A minibinder against an HTH merR-type domain-containing protein

The target is an HTH merR-type domain-containing protein from Micrococcales.

Target sequence: MDGQGEGVRGRHVHIGEVAELTGLSHRTIRYYEEMGLVTPAARTDGGFRLYDDADIARLLLVRPMKPLGFSVEEMRALLEALDVLADPAGEPGHEAQAREHVAAVYADAEQRLADLRRTTARAEELTASLREAMAPPPPPPG

Starting binder sequence: SSELYEIIEAKAKVLGPRETRRFLRRLLRIMKEEGASREDIKFVKDLLEEAELMVEDEEAKEEEEQ

Co-folded model of the target and the binder:
């Protein structure tokens, strides 16, 4: 309850629930904070970090980027560009630059996805061939 | 539970990170011995992990200042 404020309504959760919701370890979440990907919404009087829905959304957005091979710096730059685009008071020059950056990341991500799909298809062909090789021979006709 | 959380917060508010870590380690041991719920044990384990990281942060800052 925030009875003092401007009607802030988001829930705040501890790092343990963030880890459950994102599938990230506590250490990874802390590392992403250190690298500027997320900033906890608040701290308790005891010093424990509190995260809100926006923090969780940022973590969920970048979570697939690591398996696609993006660096943490690339993740941070993307988040910064998206923040520029989300700012209703943003300047057109900054917005245009941010759009170019997001488009470049999109194209890069599409290429990495295409590569992953090709690898998956080849792996599927291998497993199918191995399954066929292990199958018992069909019974002779009649 | 809310009662467990309030107790931990009251202690952490007056302790530094190293003392908070020590308190949570002791609390977790007692909870396991007394058969506390899996949910309460997990909650305290999660806070202990954060306290471990807070201690590491303090140690890193101390090394930078040396």
């Amino acid at each position: 309850m925030d009875g003092q404020g401007e009607g802030v309504r988001g829930r705040h959760v501890h790092i343990g629930e963030v880890a459950e919701l994102t599938g990230l370890s506590h250490r990874t979440i802390r590392y992403y904070e250190e690298m500027g990907l997320v900033t906890p919404a608040a701290r308790t009087d005891g010093g424990f970090r509190l995260y809100d829905d926006a923090d969780i959304a940022r973590l969920l957005l970048v979570r697939p980027m690591k398996p696609l091979g993006f660096s943490v710096e690339e993740m941070r730059a993307l988040l910064e560009a998206l923040d520029v685009l989300a700012d209703p008071a943003g300047e057109p020059g900054h917005e245009a630059q941010a759009r170019e950056h997001v488009a470049a990341v999109y194209a890069d991500a599409e290429q990495r996805l295409a590569d992953l799909r090709r690898t998956t298809a080849r792996a599927e062909e291998l497993t199918a061939s191995l399954r066929e090789a292990m199958a018992p021979p069909p019974p002779p006709p009649g | 539970s809310s009662e467990l959380y309030e107790i931990i917060e009251a202690k952490a508010k007056v302790l530094g990170p190293r003392e908070t870590r020590r308190f949570l380690r002791r609390l977790l041991r007692i909870m396991k011995e007394e058969g506390a719920s899996r949910e309460d044990i997990k909650f305290v384990k999660d806070l202990l992990e954060e306290a471990e990281l807070m201690v590491e942060d303090e140690e890193a800052k101390e090394e930078e200042e040396q």

Every structure here is predicted, and every verdict on binding is computed from those structures rather than measured.

The first candidate gives the binder threonine in place of Tyr5, leucine in place of Ala12 and aspartate in place of Glu49, and predicted affinity decreases. In the starting design, Tyr5 and Glu49 hydrogen-bond to target His14 and His26 respectively, while Ala12 lies against target Gly46 and Phe48. Leucine may be too large for that spot, but the mutant cannot be placed reliably on the target, so its contacts are unknown.

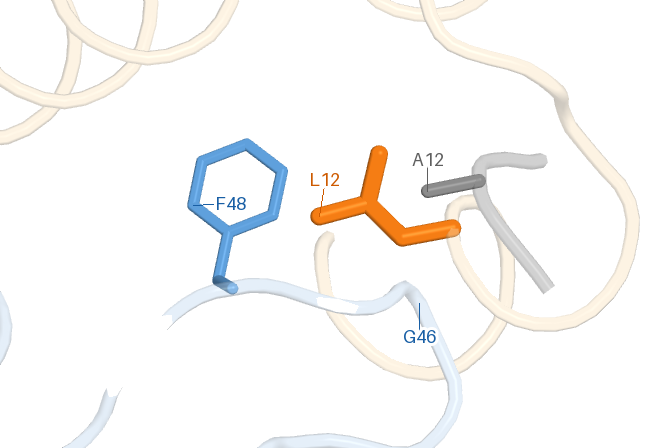
Leucine in place of binder Ala12 near target Gly46 and Phe48, with the old side chain gray, the new one orange and target residues blue. Throughout, dashed lines are the polar contacts of just the one model drawn; the text follows the consensus of the predictions, so the two can differ.

With arginine in place of Ala12 and tyrosine in place of Asp57, the next candidate ranks worse than the start. Binder Asp57 forms salt bridges with target Arg30 and Arg49, which uncharged tyrosine cannot do, and arginine needs much more room than alanine. Either could matter, and no dependable model of the complex emerges.

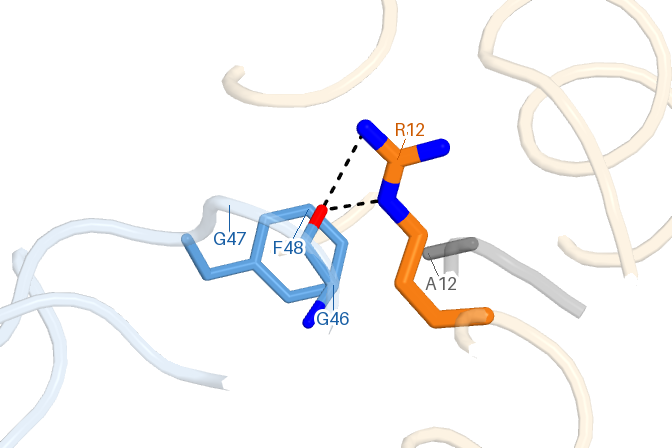
Arginine in place of binder Ala12, with target Gly46, Gly47 and Phe48.

Proline in place of Leu47, together with methionine in place of Leu53, is predicted to be deleterious. Both leucines lie on the binder's third helix, Leu47 against target His14 and Phe48, and Leu53 against target His26 and Arg30. The new binding geometry is uncertain, but proline lacks a backbone amide hydrogen and plausibly disturbs the helix.

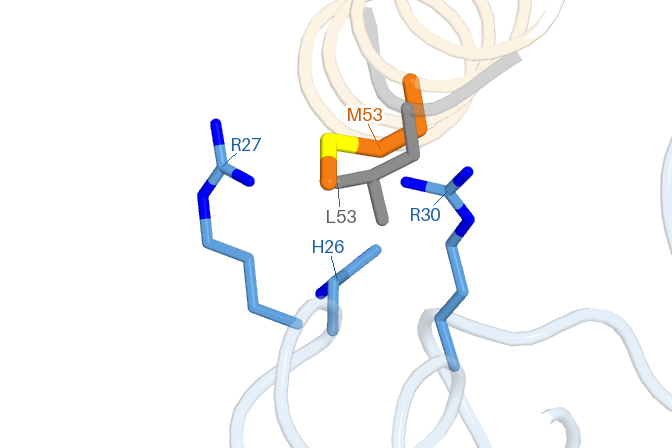
Methionine in place of binder Leu53, with target His26, Arg27 and Arg30.

When the binder has lysine in place of Leu47, threonine in place of Met54 and glutamate in place of Asp57, predicted binding is reduced. Met54 only grazes the target from Gly46 to Arg49, and glutamate preserves the charge of Asp57. Suspicion therefore falls on lysine, which puts a charge where leucine met aromatic rings, though the model is too uncertain to confirm this.

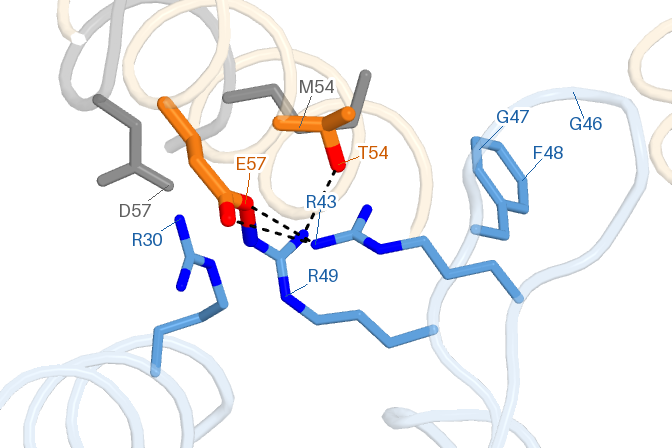
Threonine in place of binder Met54 and glutamate in place of Asp57, with target Arg30, Phe48 and Arg49.

A candidate with isoleucine in place of Lys13, leucine in place of Lys42 and asparagine in place of Leu53 ranks worse. The two lysines form salt bridges with target Asp45 and Glu20 respectively. Hydrocarbon side chains cannot supply these, and asparagine offers less nonpolar surface than leucine. Where the mutant sits is unresolved.

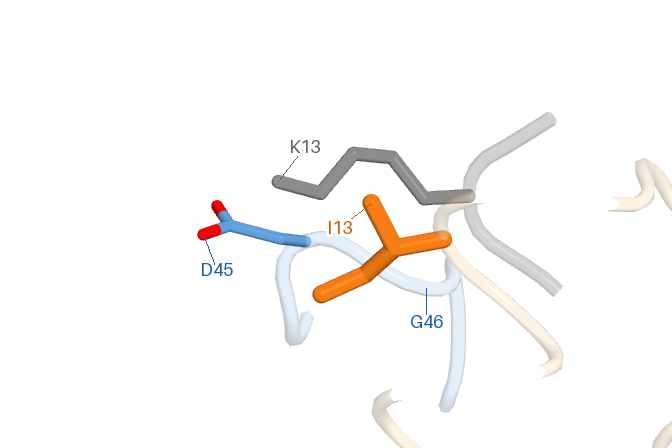
Isoleucine in place of binder Lys13, with target Asp45 and Gly46.

Lysine in place of Leu53 and tryptophan in place of Met54 lower predicted affinity, leaving the start as the best design so far. No trustworthy arrangement is found. In the original one, lysine would bring positive charge toward target Arg30, and tryptophan might crowd the target's Gly46 and Gly47.

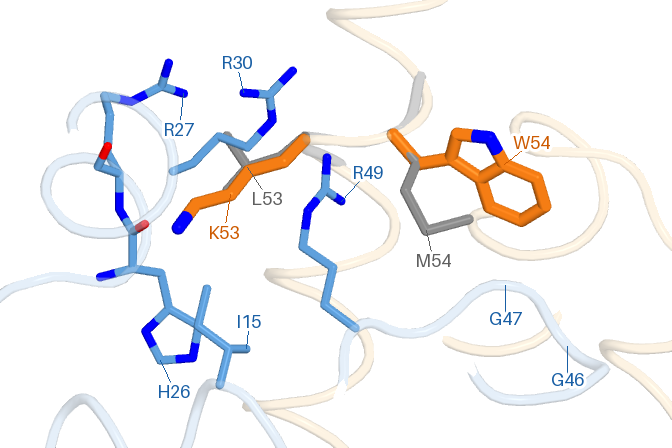
Lysine in place of binder Leu53 and tryptophan in place of Met54, laid onto the earlier design's pose, with target His26, Arg30, Gly47 and Arg49.

With lysine in place of Thr20 and valine in place of Met31, both on the binder's second helix, predicted affinity increases greatly. Thr20 only brushed target Phe48, whereas the longer lysine rests on that ring and hydrogen-bonds to the backbone of target Gly46. Position 31 has no lasting contact before or after. Binder Leu24 and Met54 also close around target Phe48, and binder Phe43 meets target His14. In exchange, binder Tyr5 loses its hydrogen bond, Lys13 its salt bridge and Asp46 its packing against target His26. Fuller burial of Phe48 may explain the gain, but neither mutation is tested alone. Both are carried forward in the new best design so far.

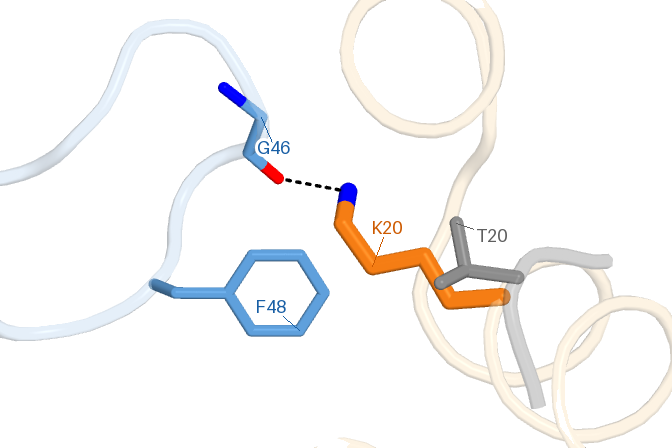
Lysine in place of binder Thr20, with target Gly46 and Phe48.

On this background, tyrosine in place of Asp46 and methionine in place of Glu49 are predicted to be deleterious. Both original carboxylates hydrogen-bond to target His26. Tyrosine instead bonds to target Glu20 and lies against Gly16 and Glu17, while methionine keeps only a packing contact with His26. The new contacts apparently do not make up for the histidine's lost polar partners.

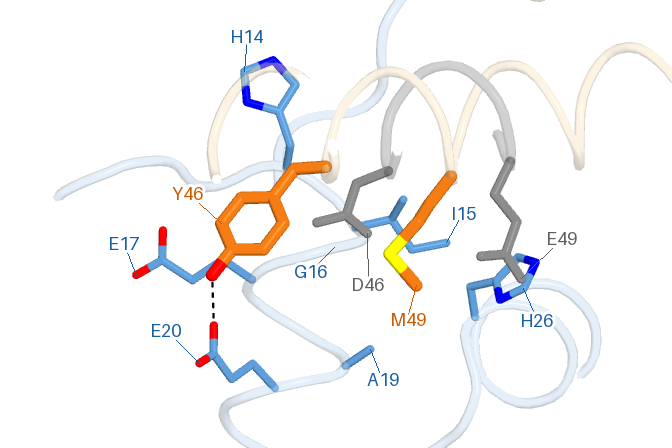
Tyrosine in place of binder Asp46 and methionine in place of Glu49, with target Gly16, Glu17, Glu20 and His26.

Glutamate in place of Tyr5 and histidine in place of Arg18 leave predicted binding essentially unchanged. Binder position 5 now only skims target His14 with either side chain, and position 18 makes no steady contact. Binder Asp46 regains its packing against target His26 to no evident benefit, and the mutations are not kept.

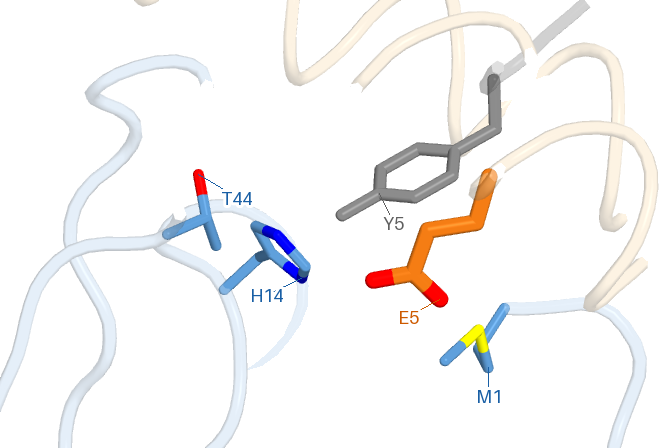
Glutamate in place of binder Tyr5, with target His14 and Thr44.

The next candidate has glutamate in place of Ile8, asparagine in place of Ala12 and phenylalanine in place of Glu50, and it ranks far worse. Binder Glu50 holds target Arg49 through both a salt bridge and a hydrogen bond to its backbone, neither of which a phenyl ring can make. The other mutations put polar groups near target Phe48. All could contribute, and the resulting complex is poorly defined.

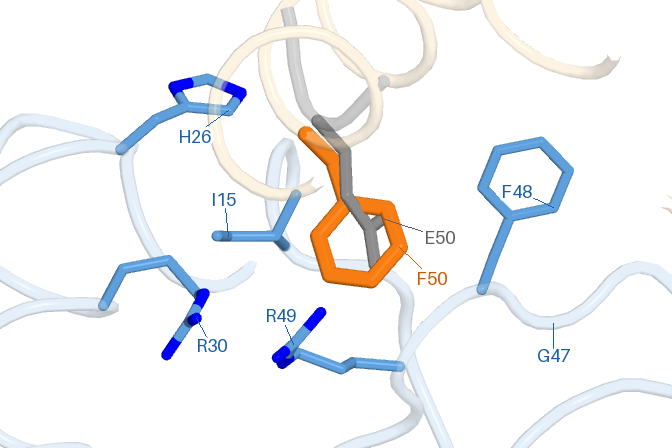
Phenylalanine in place of binder Glu50, laid onto the earlier design's pose, with target Ile15, Phe48 and Arg49.

With tyrosine in place of Glu9 and glutamine in place of both Ala12 and Asp46, predicted affinity decreases sharply. Binder Glu9 hydrogen-bonds to target Thr44 and the backbone of Asp45 and Gly46, a role suited to a carboxylate. Losing it while enlarging Ala12 may dislodge the first helix from this loop, and the bond from binder Asp46 to target His26 is also at risk. The model gives no reliable view of the new contacts.

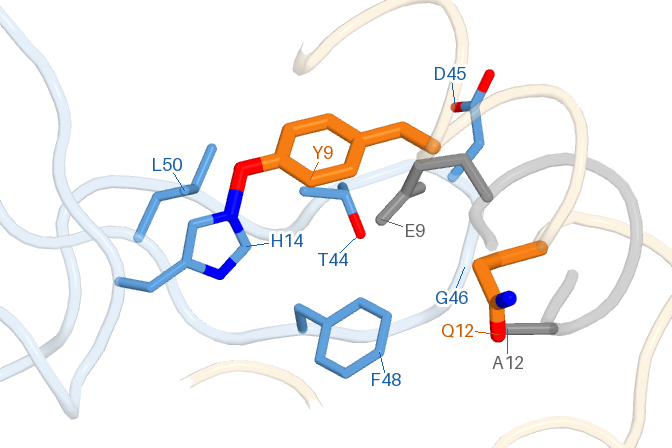
Tyrosine in place of binder Glu9 and glutamine in place of Ala12, with target Thr44, Asp45, Gly46 and Phe48.

Glutamine in place of Tyr5, glutamate in place of Leu53 and tyrosine in place of Asp57 together reduce predicted binding. The glutamate gains salt bridges to target Arg30 and Arg49 but gives up leucine's packing against His26 and Arg27. The bridge from binder Asp57 to Arg30 disappears, and neither Tyr57 nor Gln5 engages the target steadily. Binder Glu9, Ala12 and Lys20 also lose contacts, so new salt bridges do not guarantee a net gain.

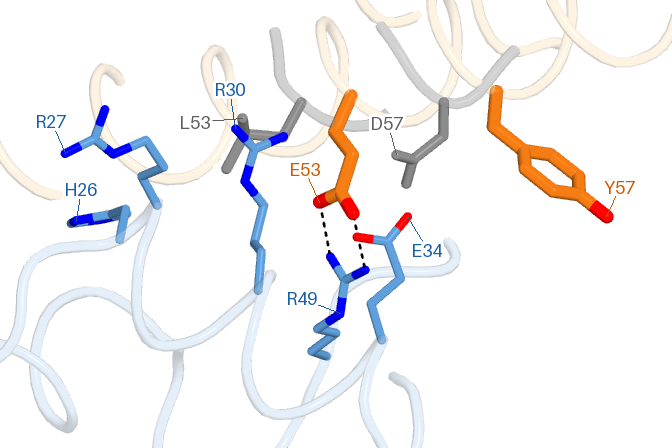
Glutamate in place of binder Leu53 and tyrosine in place of Asp57, with target His26, Arg27, Arg30 and Arg49.

Given glutamate in place of Tyr5, aspartate in place of Met54 and alanine in place of Glu63, predicted binding is greatly improved. Met54 lay against target Phe48, whereas aspartate forms salt bridges with target Arg30 and Arg49. Binder Glu50 adds a hydrogen bond from its backbone to Arg30 and packs against Arg49. Aspartate is the likeliest cause, since position 63 has no steady contact and Glu5 appeared earlier in a neutral candidate, but it is not tested alone. All three mutations pass into the new best design so far.

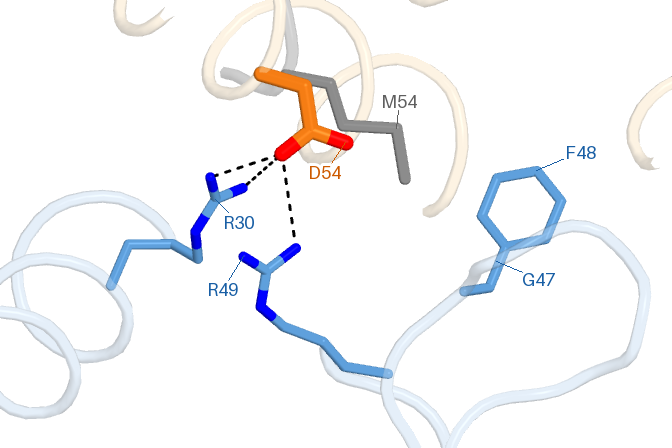
Aspartate in place of binder Met54, with target Arg30, Phe48 and Arg49.

A candidate with valine in place of Lys20, asparagine in place of Asp46 and tyrosine in place of Leu47 ranks worse. Asparagine keeps aspartate's contacts, and tyrosine adds a hydrogen bond to target His14. Valine, however, loses the bond to target Gly46 and scarcely reaches Phe48, while binder Leu24 and Phe43 come away from target Phe48 and His14. Looser packing around these rings may be the cost.

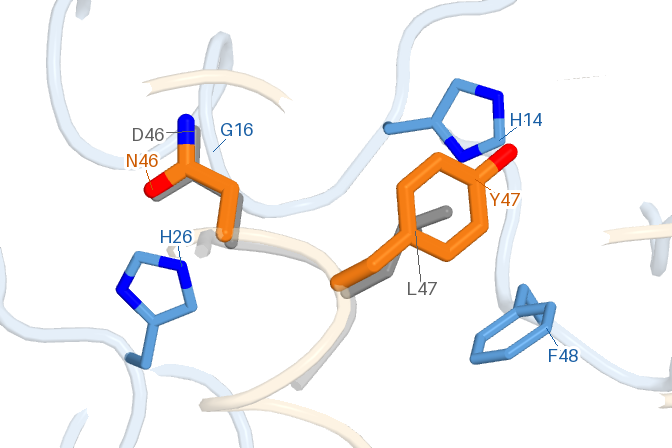
Asparagine in place of binder Asp46 and tyrosine in place of Leu47, with target His14, Gly16, His26 and Phe48.

With threonine in place of Glu49 and glutamate in place of Asp54, predicted affinity decreases. Threonine still touches target His26 but no longer hydrogen-bonds to it. Glutamate has the same charge as aspartate, yet loses the salt bridges to target Arg30 and Arg49, suggesting that length matters as well as charge at binder position 54.

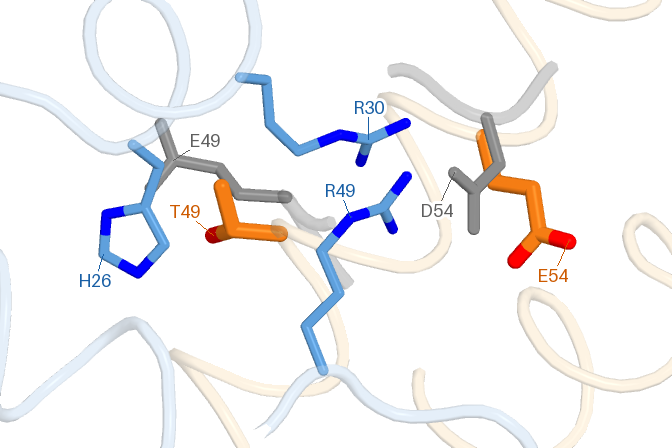
Threonine in place of binder Glu49 and glutamate in place of Asp54, with target His26, Arg30 and Arg49.

Arginine in place of Lys11, paired with isoleucine in place of Lys20, is predicted to be neutral. Binder position 11 has no persistent contact either way. Isoleucine gives up the hydrogen bond to target Gly46 but still covers Phe48, which suggests that the bond is dispensable here. The best design so far keeps both lysines.

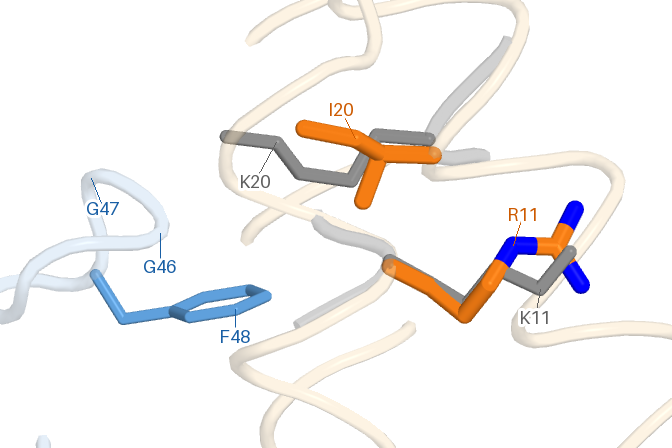
Isoleucine in place of binder Lys20 and arginine in place of Lys11, with target Gly46, Gly47 and Phe48.

Serine in place of Ala12, glycine in place of Lys13 and tyrosine in place of Asp54 strongly reduce predicted binding. The small serine preserves alanine's contacts, but glycine hardly meets target Asp45 and may weaken the helix. Tyrosine lies against target Arg49 and hydrogen-bonds to it, yet aspartate's salt bridges are gone, as is the bond from the backbone of binder Glu50 to target Arg30. The lost charge pairing probably contributes.

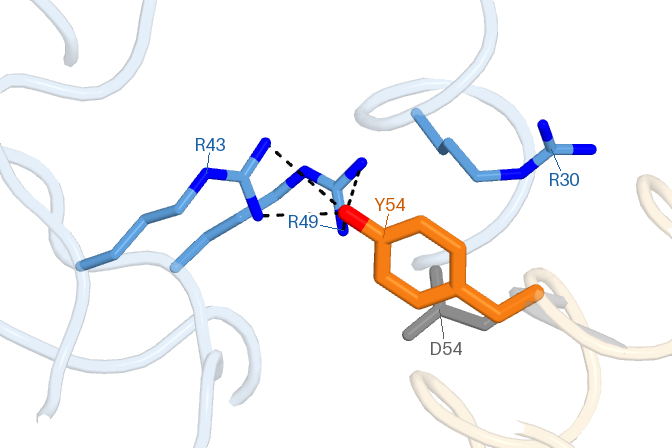
Tyrosine in place of binder Asp54, with target Arg30, Arg43 and Arg49.

Methionine in place of Ile8 and lysine in place of Glu49 are predicted to be highly deleterious. Ile8 rested on target Phe48, and Glu49 bonded to target His26. The binder now shifts, leaving methionine in faint contact with target Arg122 and Leu126, and lysine without a steady partner. Reversing a charge on the helix that faces the target's arginines is a plausible cause, though the two mutations cannot be separated.

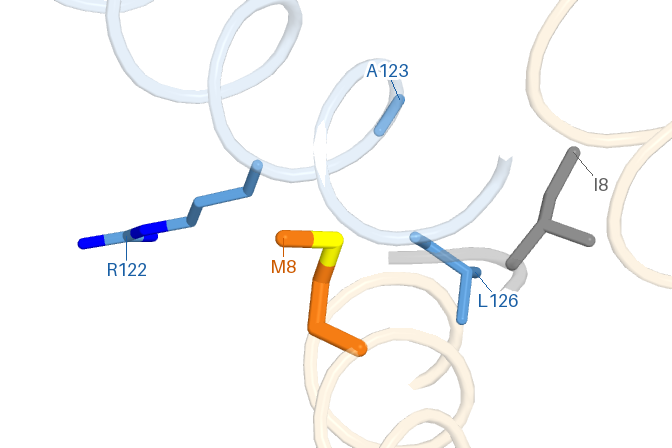
Methionine in place of binder Ile8, with the old binder laid onto the new pose beside target Arg122, Ala123 and Leu126.

With methionine in place of Leu15 and threonine in place of Lys20, predicted binding is about unchanged, and neither mutation is kept. Position 15, in a binder loop, makes no regular contact. Threonine, the starting residue at position 20, now packs against target Phe48. Lysine thus seems unnecessary on this background, and the contacts do not settle how much of the earlier gain belongs to it and how much to binder Val31.

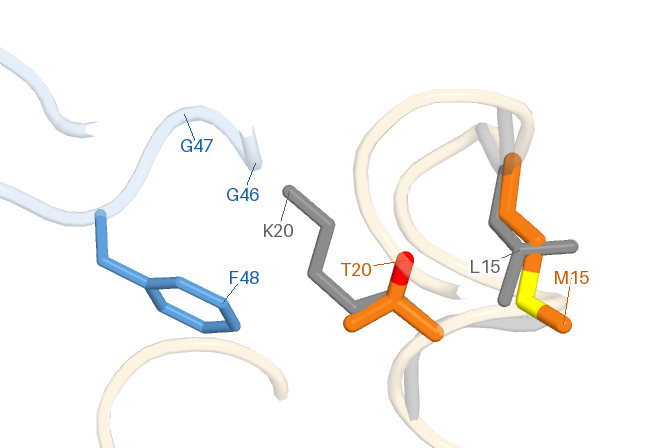
Threonine in place of binder Lys20 and methionine in place of Leu15, with target Gly46, Gly47 and Phe48.

The best design overall has glutamate in place of Tyr5, lysine in place of Thr20, valine in place of Met31, aspartate in place of Met54 and alanine in place of Glu63. It ranks far better than the start, and its interface is predicted with confidence.

Final binder sequence: SSELEEIIEAKAKVLGPREKRRFLRRLLRIVKEEGASREDIKFVKDLLEEAELDVEDEEAKEAEEQ

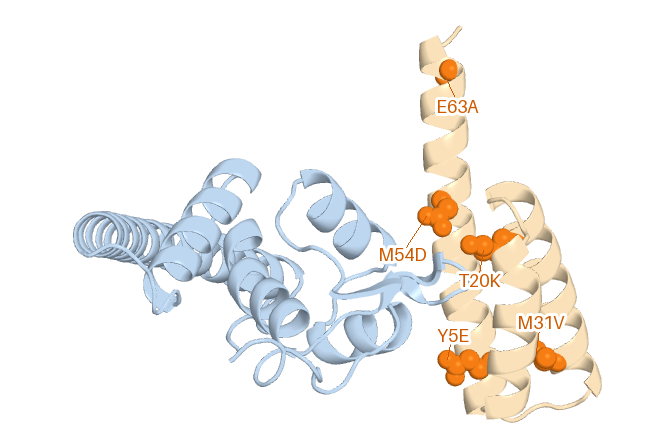
The whole final complex, with the target pale blue, the binder pale orange and the side chains that differ from the start as orange spheres.

The predictions favor a binder that surrounds target Phe48 with nonpolar surface, here from binder Ile8, Ala12, Leu24 and Leu47, while binder Phe43 and Leu47 cover target His14. Binder position 20 should also reach Phe48, as lysine, isoleucine and threonine all can. Glutamate at binder position 9 secures the target from Thr44 to Gly46, and a small residue looks safest at position 12, although it is never changed alone.

Along the third helix, the predictions favor well-placed carboxylates: binder Asp46 and Glu49 for target His26, and binder Glu50, Asp54, Glu56 and Asp57 for the basic patch of target Arg27, Arg30 and Arg49. Short aspartate appears to suit position 54 best. Binder Leu53 supplies packing among these charges, and binder Lys42 pairs with target Glu20. As far as combined mutations can show, the changes to avoid are bulk at position 12, proline or charge at 47, positive charge at 49 or 53, and aromatic rings in place of the interface carboxylates.